# Mutations in a minibinder against nucleoid-associated protein Tph_c29000

The target is nucleoid-associated protein Tph_c29000 from the Terrabacteria group.

Target sequence: MGFGNMQKMMKQVQKMQAEMARVQQELGDIHVEGSAGGGAVRVVSNCHQEIQEVKIDPAAIDPDDPSLLEDLVLTAVNEALKNARARASEELEKVTGGIKIPGLF

Starting binder sequence: SLLEASTEAMADFALEEMRKNGIDTKYDREAVKELIRRIFRIVAEDEGEPDSDEFVVPLTREELRQIGEAVAELFISPFLNHQ

Structure prediction before any mutation:
Amino acid sequence: MGFGNMQKMMKQVQKMQAEMARVQQELGDIHVEGSAGGGAVRVVSNCHQEIQEVKIDPAAIDPDDPSLLEDLVLTAVNEALKNARARASEELEKVTGGIKIPGLF
Amino acid sequence: SLLEASTEAMADFALEEMRKNGIDTKYDREAVKELIRRIFRIVAEDEGEPDSDEFVVPLTREELRQIGEAVAELFISPFLNHQ
Repeated sequence: MGFGNMQKMMKQVQKMQAEMARVQQELGDIHVEGSAGGGAVRVVSNCHQEIQEVKIDPAAIDPDDPSLLEDLVLTAVNEALKNARARASEELEKVTGGIKIPGLF
Repeated sequence: SLLEASTEAMADFALEEMRKNGIDTKYDREAVKELIRRIFRIVAEDEGEPDSDEFVVPLTREELRQIGEAVAELFISPFLNHQ
């Protein structure tokens, strides 16, 4: 009858839900990097978009022109966050079997 | 076919549920449908009848809604409601 197939469909969806929840928690342990100024500023984020580390080459520090460092940090942070979102999407797509969801960053 | 009609209905329910949760679904319909088809295929293989339209049983509108809403949760919980 139809109820057996509906229950199997729901069970399969629920398995995917649980696996996605597990992967989402594990994303906090996956790290990505952004950089600017040829590596003068490097930023590490996890895939929960929590910044973990900022490293600045002292040669990039000019006390007379702080806007240069500010621009480098902004660029490196934005790259790290973009890479975190991309990696999170990639890991979650493994649960869906490679189906990409362009509207869900 | 019955499979295609069921897939379309479940996708409609899923997209509406995603929209209620603030997700812009303009470009996601084909991704949702492809995921639903993958779920059907996995279930059909477990029954030993892959590719058989006869495996797809008529589902009530309420059952289609329940599956569609469950599918929507796959897109809502991990991406938008945890952060």

All structures and binding outcomes described here are computed predictions, not measurements.

## Round 1: D51->Y, Q66->F and L74->I

With D51->Y, Q66->F and L74->I, the modelled interface improves greatly over the start, and this variant becomes the incumbent. In the binder's loop, Y51 packs against target F3, where D51 has no stable contact. On helix 3, F66 adds target M10 to its contact with M6, and I74 reaches target M20 as well as M16 and Q17.

The pose shifts, bringing binder F40 and A44 onto target F3 and binder M10 onto target M9, while binder E47 loses its salt bridge to target K8. Greater burial of nonpolar surface probably explains the gain, although no single mutation can be credited.

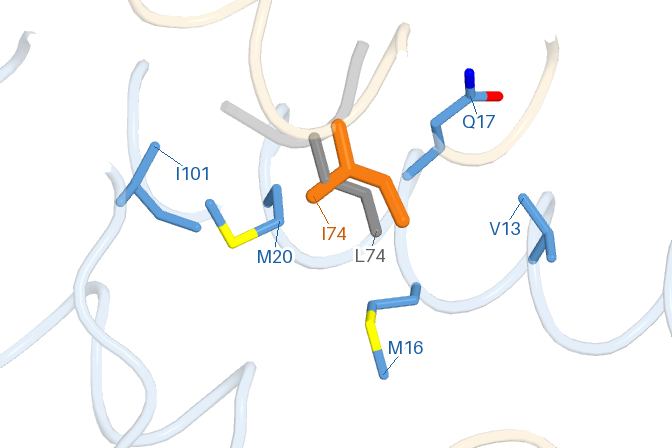
L74->I is shown with target V13, M16, Q17, M20 and I101, with the old side chain gray, the new one orange and target residues blue. The close-ups each come from a single predicted structure, whose polar contacts are dashed; the text goes by what most predictions agree on, which may be fewer bonds.

## Round 2: S52->F

S52->F makes the modelled interface deteriorate sharply and is discarded. Loop residue S52 grazes target F3, whereas F52 finds no lasting partner. The binder moves, restoring the salt bridge to target K8 but separating its F40 from target F3 and its M10 from target M9. The bulky ring may disturb the loop's arrangement.

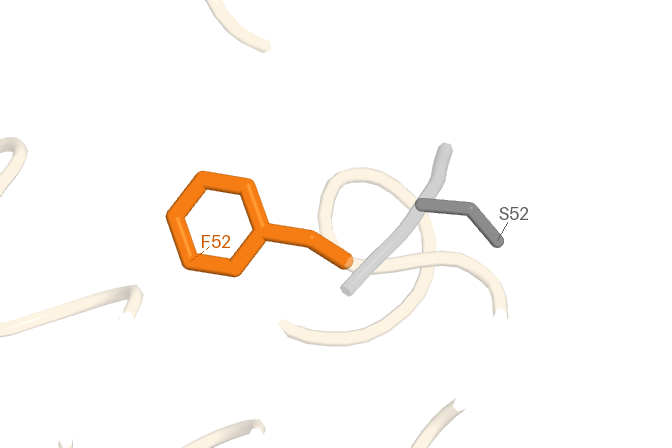
S52->F is shown with no target residue near enough to be drawn.

## Round 3: F40->Y and F79->I

Combining F40->Y with F79->I improves the modelled interface, and both are carried forward. On helix 2, Y40 retains the contacts with target F3 and M9. On helix 3, I79 keeps target G103 and adds I101. A branched aliphatic side chain may fit this target loop better, but its effect cannot be separated from that of the new hydroxyl.

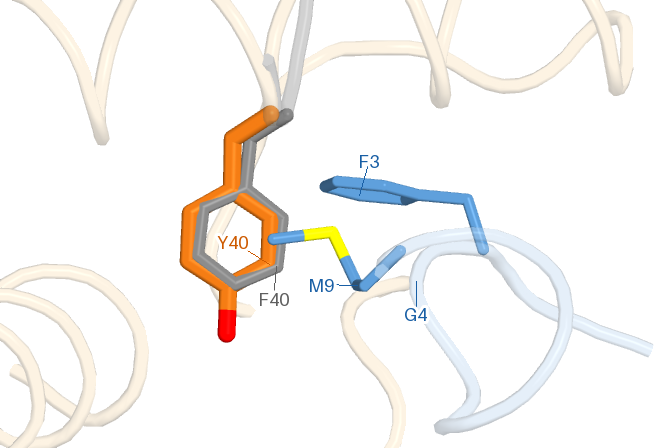
F40->Y is shown beside target F3, G4 and M9.

## Round 4: E49->W, V56->W and V57->M

After the loop mutations E49->W, V56->W and V57->M, the modelled interface deteriorates, so the incumbent stays. Each original residue contacts target F3, with V57 also forming a backbone hydrogen bond to it. Instead, W49 meets target N5 and K8, W56 meets target M9, and M57 meets target M1, G2 and N5. Binder Y40 and A44 lose target F3 too, suggesting that the larger side chains disrupt its pocket.

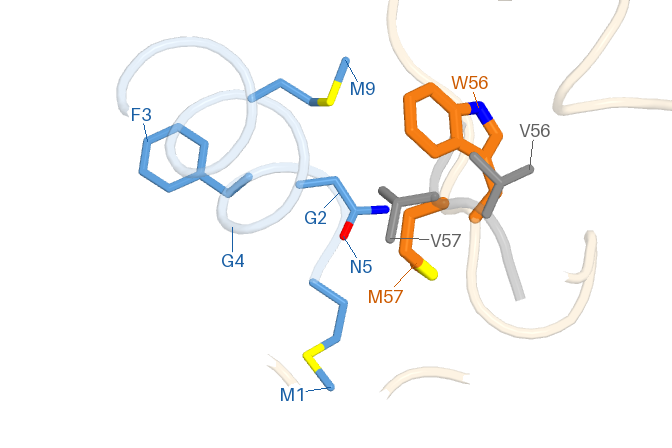
V57->M and V56->W are shown with target M1 through N5 and M9.

## Round 5: Y40->W, E49->V and F75->V

Y40->W, E49->V and F75->V together cause the modelled interface to deteriorate and are not kept. W40 preserves the tyrosine's contacts, but V49 loses target G2 and V75 loses target P102. Binder P78 and I79 also leave target I101, and binder H82 leaves target L104. Looser packing on the target's C-terminal tail plausibly outweighs new contacts with its V13 and M16.

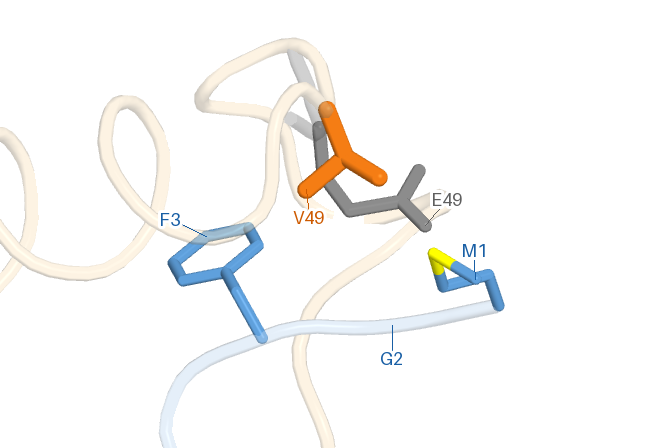
E49->V is shown near target M1, G2 and F3.

## Round 6: L3->F and A70->T

With L3->F and A70->T, the modelled interface deteriorates severely, and the pair is dropped. In the incumbent, binder L3 touches target F3, while binder A70 lies against target M10 and hydrogen-bonds through its backbone to target Q17. The variant cannot be placed reliably on the target, so crowding by either larger side chain remains a conjecture.

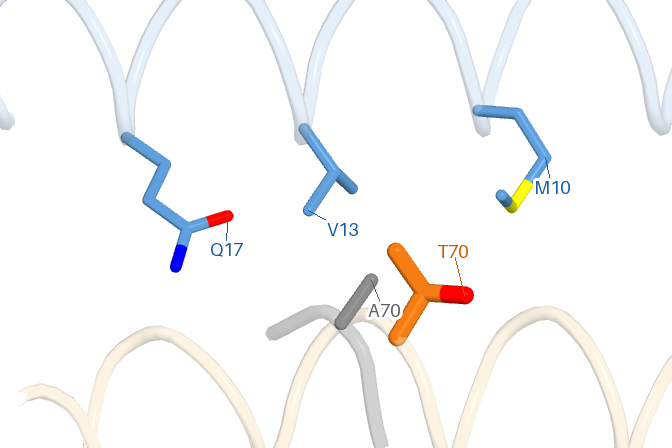
A70->T is shown with target M10, V13 and Q17.

## Round 7: D46->E

D46->E leaves the modelled interface essentially unchanged and is not adopted. Either acid at this helix 2 position only brushes target Q12, so the extra methylene appears to have little to act on.

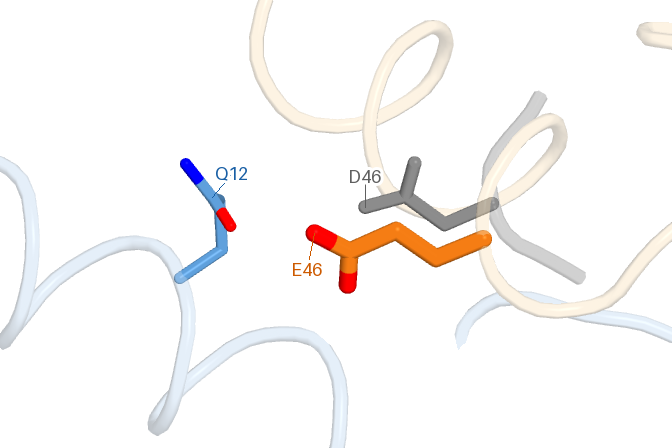
D46->E is shown next to target Q12.

## Round 8: M10->V

Under M10->V, in binder helix 1, the modelled interface deteriorates markedly, and methionine is retained. Its long, flexible side chain reaches target M9, whereas valine makes no consistent contact. The pose changes, and binder Y40, A44 and E47 all lose target F3. Although binder F55 picks up target M9, the methionine's reach seems important for seating the binder.

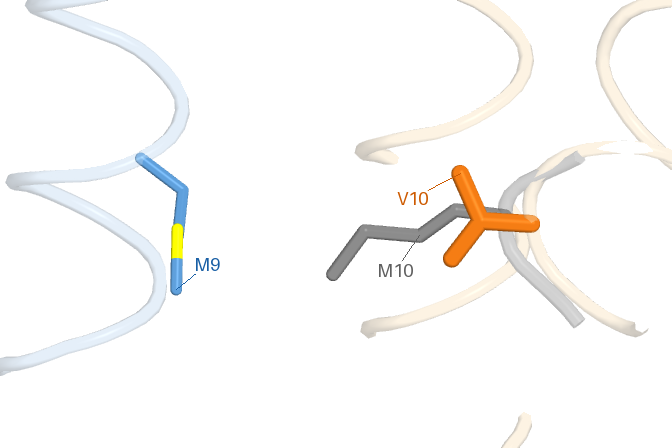
Binder M10->V is shown with target M9.

## Round 9: M10->I, E47->D and I74->E

M10->I, E47->D and I74->E produce a large deterioration of the modelled interface, leaving the incumbent in place. Like valine, binder I10 fails to reach target M9. D47 forms a salt bridge with target K8 but gives up target F3 and a hydrogen bond to the G4 backbone. E74 hydrogen-bonds to the backbone of target Q17, loses target M20 and puts a charge beside target M16. The new polar bonds apparently cannot repay the lost packing, though the blame cannot be apportioned.

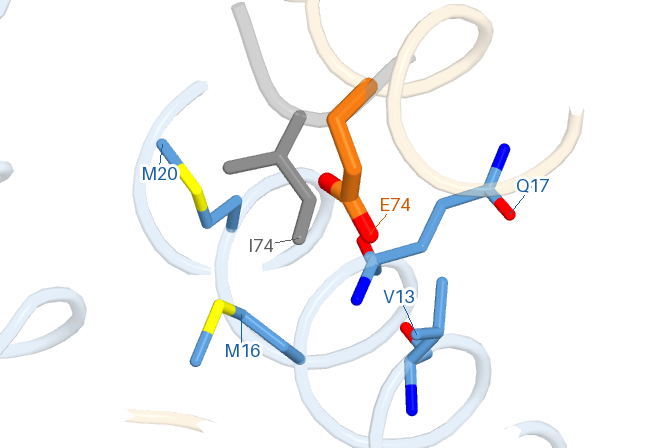
I74->E is shown among target V13, M16, Q17 and M20.

## Round 10: L59->R and F66->D

When L59->R accompanies F66->D, the modelled interface deteriorates, and neither is kept. Loop residue R59 holds target M6 but loses N5. D66 trades the ring's packing against target M6 for a glancing contact with target M10. Binder Y40, A44 and E47 again release target F3. Charged groups probably suit this methionine-rich patch poorly.

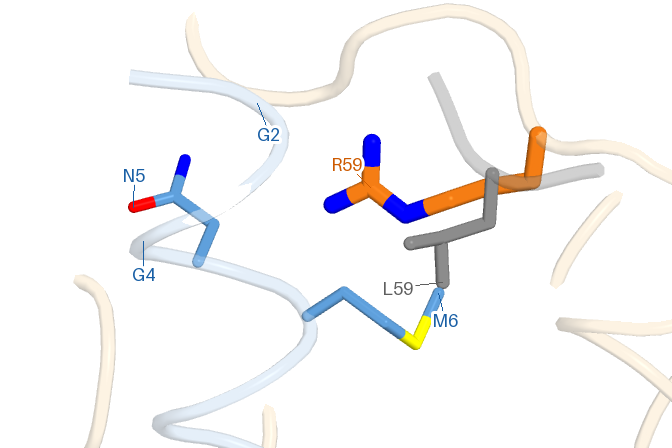
L59->R is shown with target G2, G4, N5 and M6.

## Round 11: E47->H and E49->S

With E47->H and E49->S, the modelled interface holds about level, and the incumbent remains. H47 exchanges contacts with target G4 and K8 for hydrogen bonds to the backbone of target M1 and G2, while S49 loses target G2. Both still lie against target F3, which may be why the changes are tolerated.

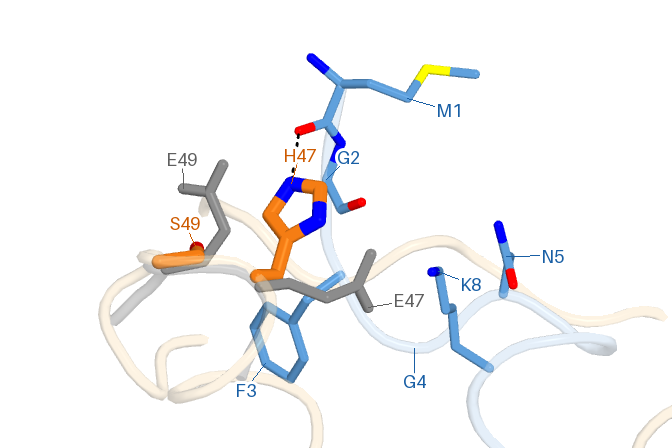
E47->H and E49->S are shown with target M1 through N5 and K8.

## Round 12: E49->R

E49->R makes little difference to the modelled interface and is not carried forward. Arginine keeps target F3 and replaces packing against target G2 with a hydrogen bond to the backbone of target M1. The sign of the charge seems unimportant here.

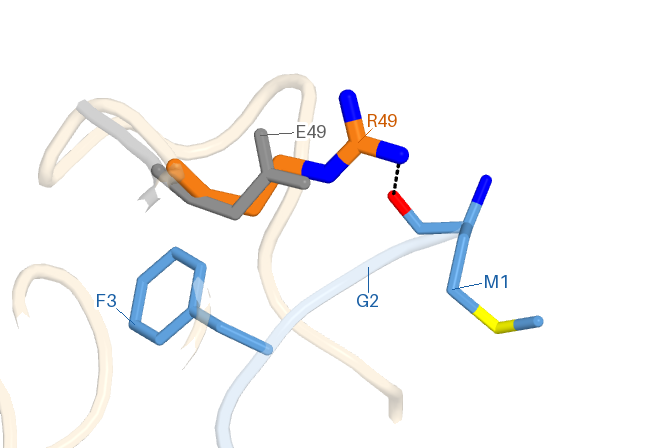
E49->R is shown beside target M1, G2 and F3.

## Round 13: L3->R

Following L3->R, the modelled interface deteriorates, so leucine stays. This helix 1 residue rests against target F3, whereas arginine has no persistent target contact. The mutation likely removes part of the nonpolar wall around the ring.

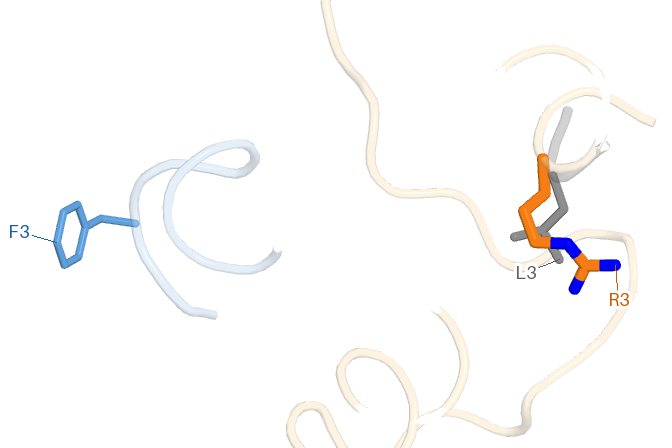
Binder L3->R is shown with target F3.

## Round 14: F55->D

F55->D leaves the modelled interface much as it is, and the incumbent is retained. Both residues contact target F3 and form a backbone-to-backbone hydrogen bond with it. This loop position appears to contribute mainly through its main chain.

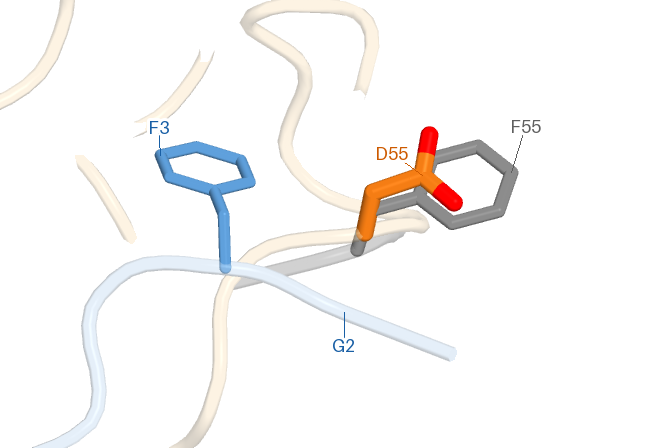
F55->D is shown near target G2 and F3.

## Round 15: Y27->E

Y27->E improves the modelled interface and joins the incumbent. On helix 2, tyrosine only skims target P102, while glutamate packs against it. Binder T25 also gains target P102, binder I79 gains target L104, and binder H82 gains target Q24. Glutamate may lay its methylenes against the proline while keeping its charge solvated, letting the target's tail settle closer.

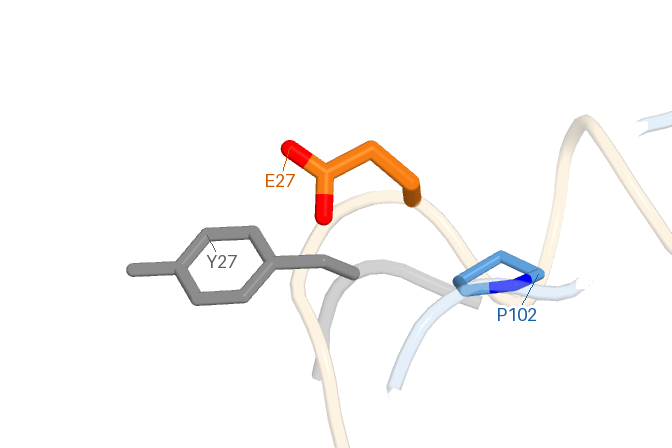
Y27->E is shown with target P102.

## Round 16: E27->I

With E27->I, the modelled interface deteriorates strongly, and glutamate is kept. Isoleucine still touches target P102, but binder T25 and A31 lose it, and binder P78 loses target M20. As glutamate outperforms both tyrosine and isoleucine, the site seems to prefer a flexible, polar side chain to hydrophobic bulk.

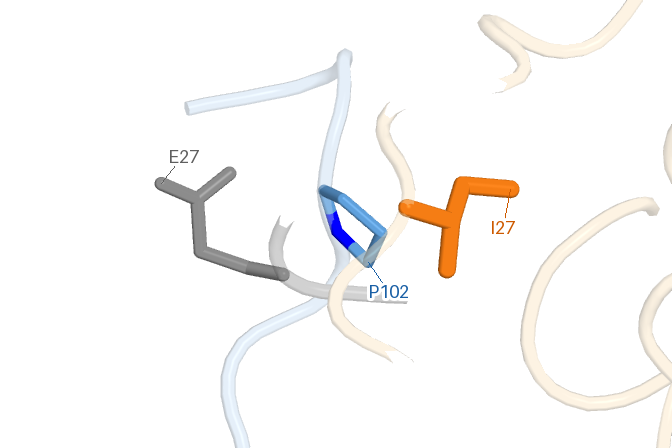
E27->I is shown beside target P102, with the old binder superimposed on the new pose.

## Round 17: A31->G and I74->V

A31->G with I74->V makes the modelled interface deteriorate substantially, and both are discarded. G31 loses target P102 and only grazes target I99, while V74 falls short of target M20. Binder D28 gains target P102, but binder T25 and E27 lose it. Each mutation removes nonpolar surface, and glycine may also loosen helix 2, so either could be responsible.

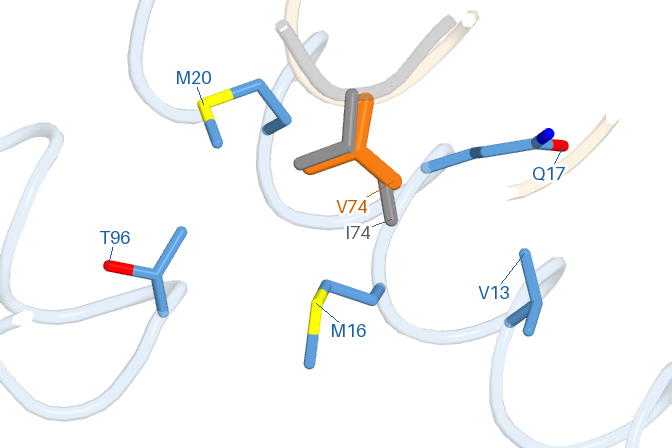
I74->V is shown with target V13, M16, Q17, M20 and T96.

## Round 18: N81->E

After N81->E, the modelled interface is about the same, and the incumbent stands. Near the end of helix 3, asparagine packs against target Q24, which glutamate scarcely reaches. This peripheral contact appears to matter little.

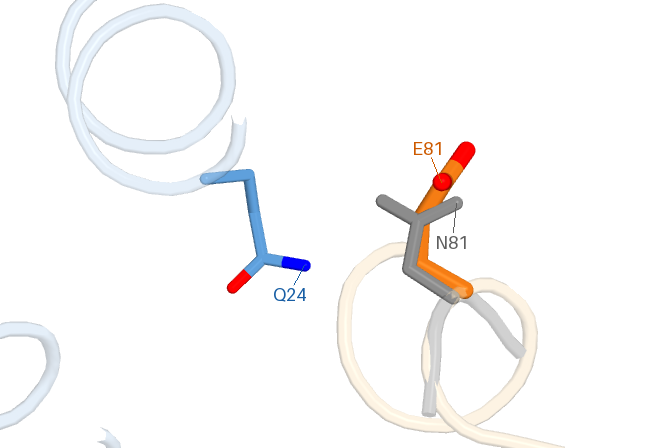
N81->E is shown next to target Q24.

## Round 19: I42->W, S52->M and A70->W

With I42->W, S52->M and A70->W, the modelled interface deteriorates greatly, and none is retained. W42 extends beyond target Q12 to M16, T96 and G97, W70 adds packing against target Q14 and Q17, and M52, like serine, only brushes target F3. Binder R38 moves its hydrogen bond from the backbone of target T96 to G97, while binder T25 and P78 lose target P102 and M20, respectively. The tryptophans may wedge neighbouring surfaces apart, but the contacts alone do not explain so large a decline.

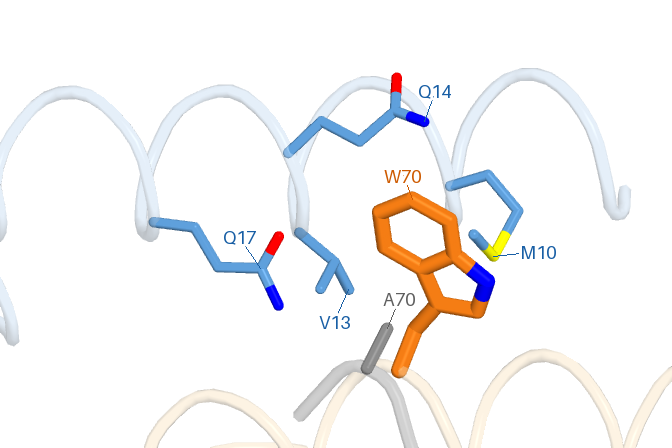
A70->W is shown with target M10, V13, Q14 and Q17.

## The final design and what the predictions favor

The best design is the round 15 variant, carrying Y27->E, F40->Y, D51->Y, Q66->F, L74->I and F79->I. Its modelled interface is confidently predicted and greatly improved over the start.

Final binder sequence: SLLEASTEAMADFALEEMRKNGIDTKEDREAVKELIRRIYRIVAEDEGEPYSDEFVVPLTREELRFIGEAVAEIFISPILNHQ

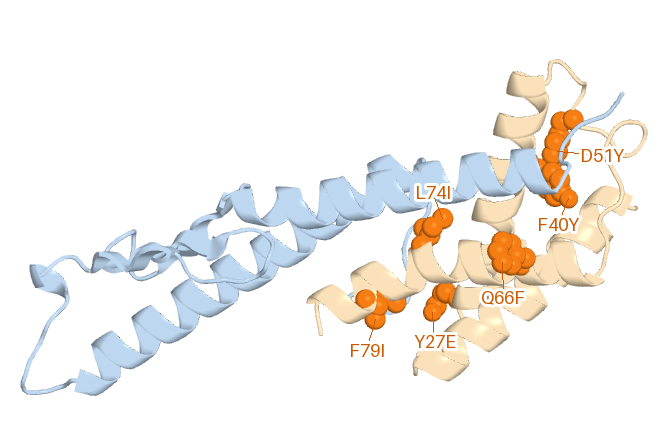
The final complex is shown with the target pale blue, the binder pale orange and side chains that differ from the start as orange spheres.

The predictions favor a binder that encloses target F3, using nonpolar L3 and A44, aromatic Y40 and Y51, and backbone hydrogen bonds from positions 55 and 57. Against the target's helical M6, M9, M10, V13, M16 and M20, they favor fitted hydrophobic side chains: a long methionine at binder position 10, aromatic F66, small A70, and isoleucines at 39, 67 and 74. The target's tail is held by a flexible, polar glutamate at binder position 27, alongside nonpolar A31, F75, P78 and I79. Single mutations support the preferences at binder positions 3, 10, 27 and 52, where serine is favored. The others rest on combined mutations or contacts alone.

Binder positions 46, 47, 49, 55 and 81 tolerate at least some polar replacements. The predictions disfavor added bulk at 52, shorter branched residues at 10 and arginine at 3. Less directly, they disfavor charges facing the target's methionines, larger residues at 70, and trading the enclosure of target F3 for a salt bridge to target K8.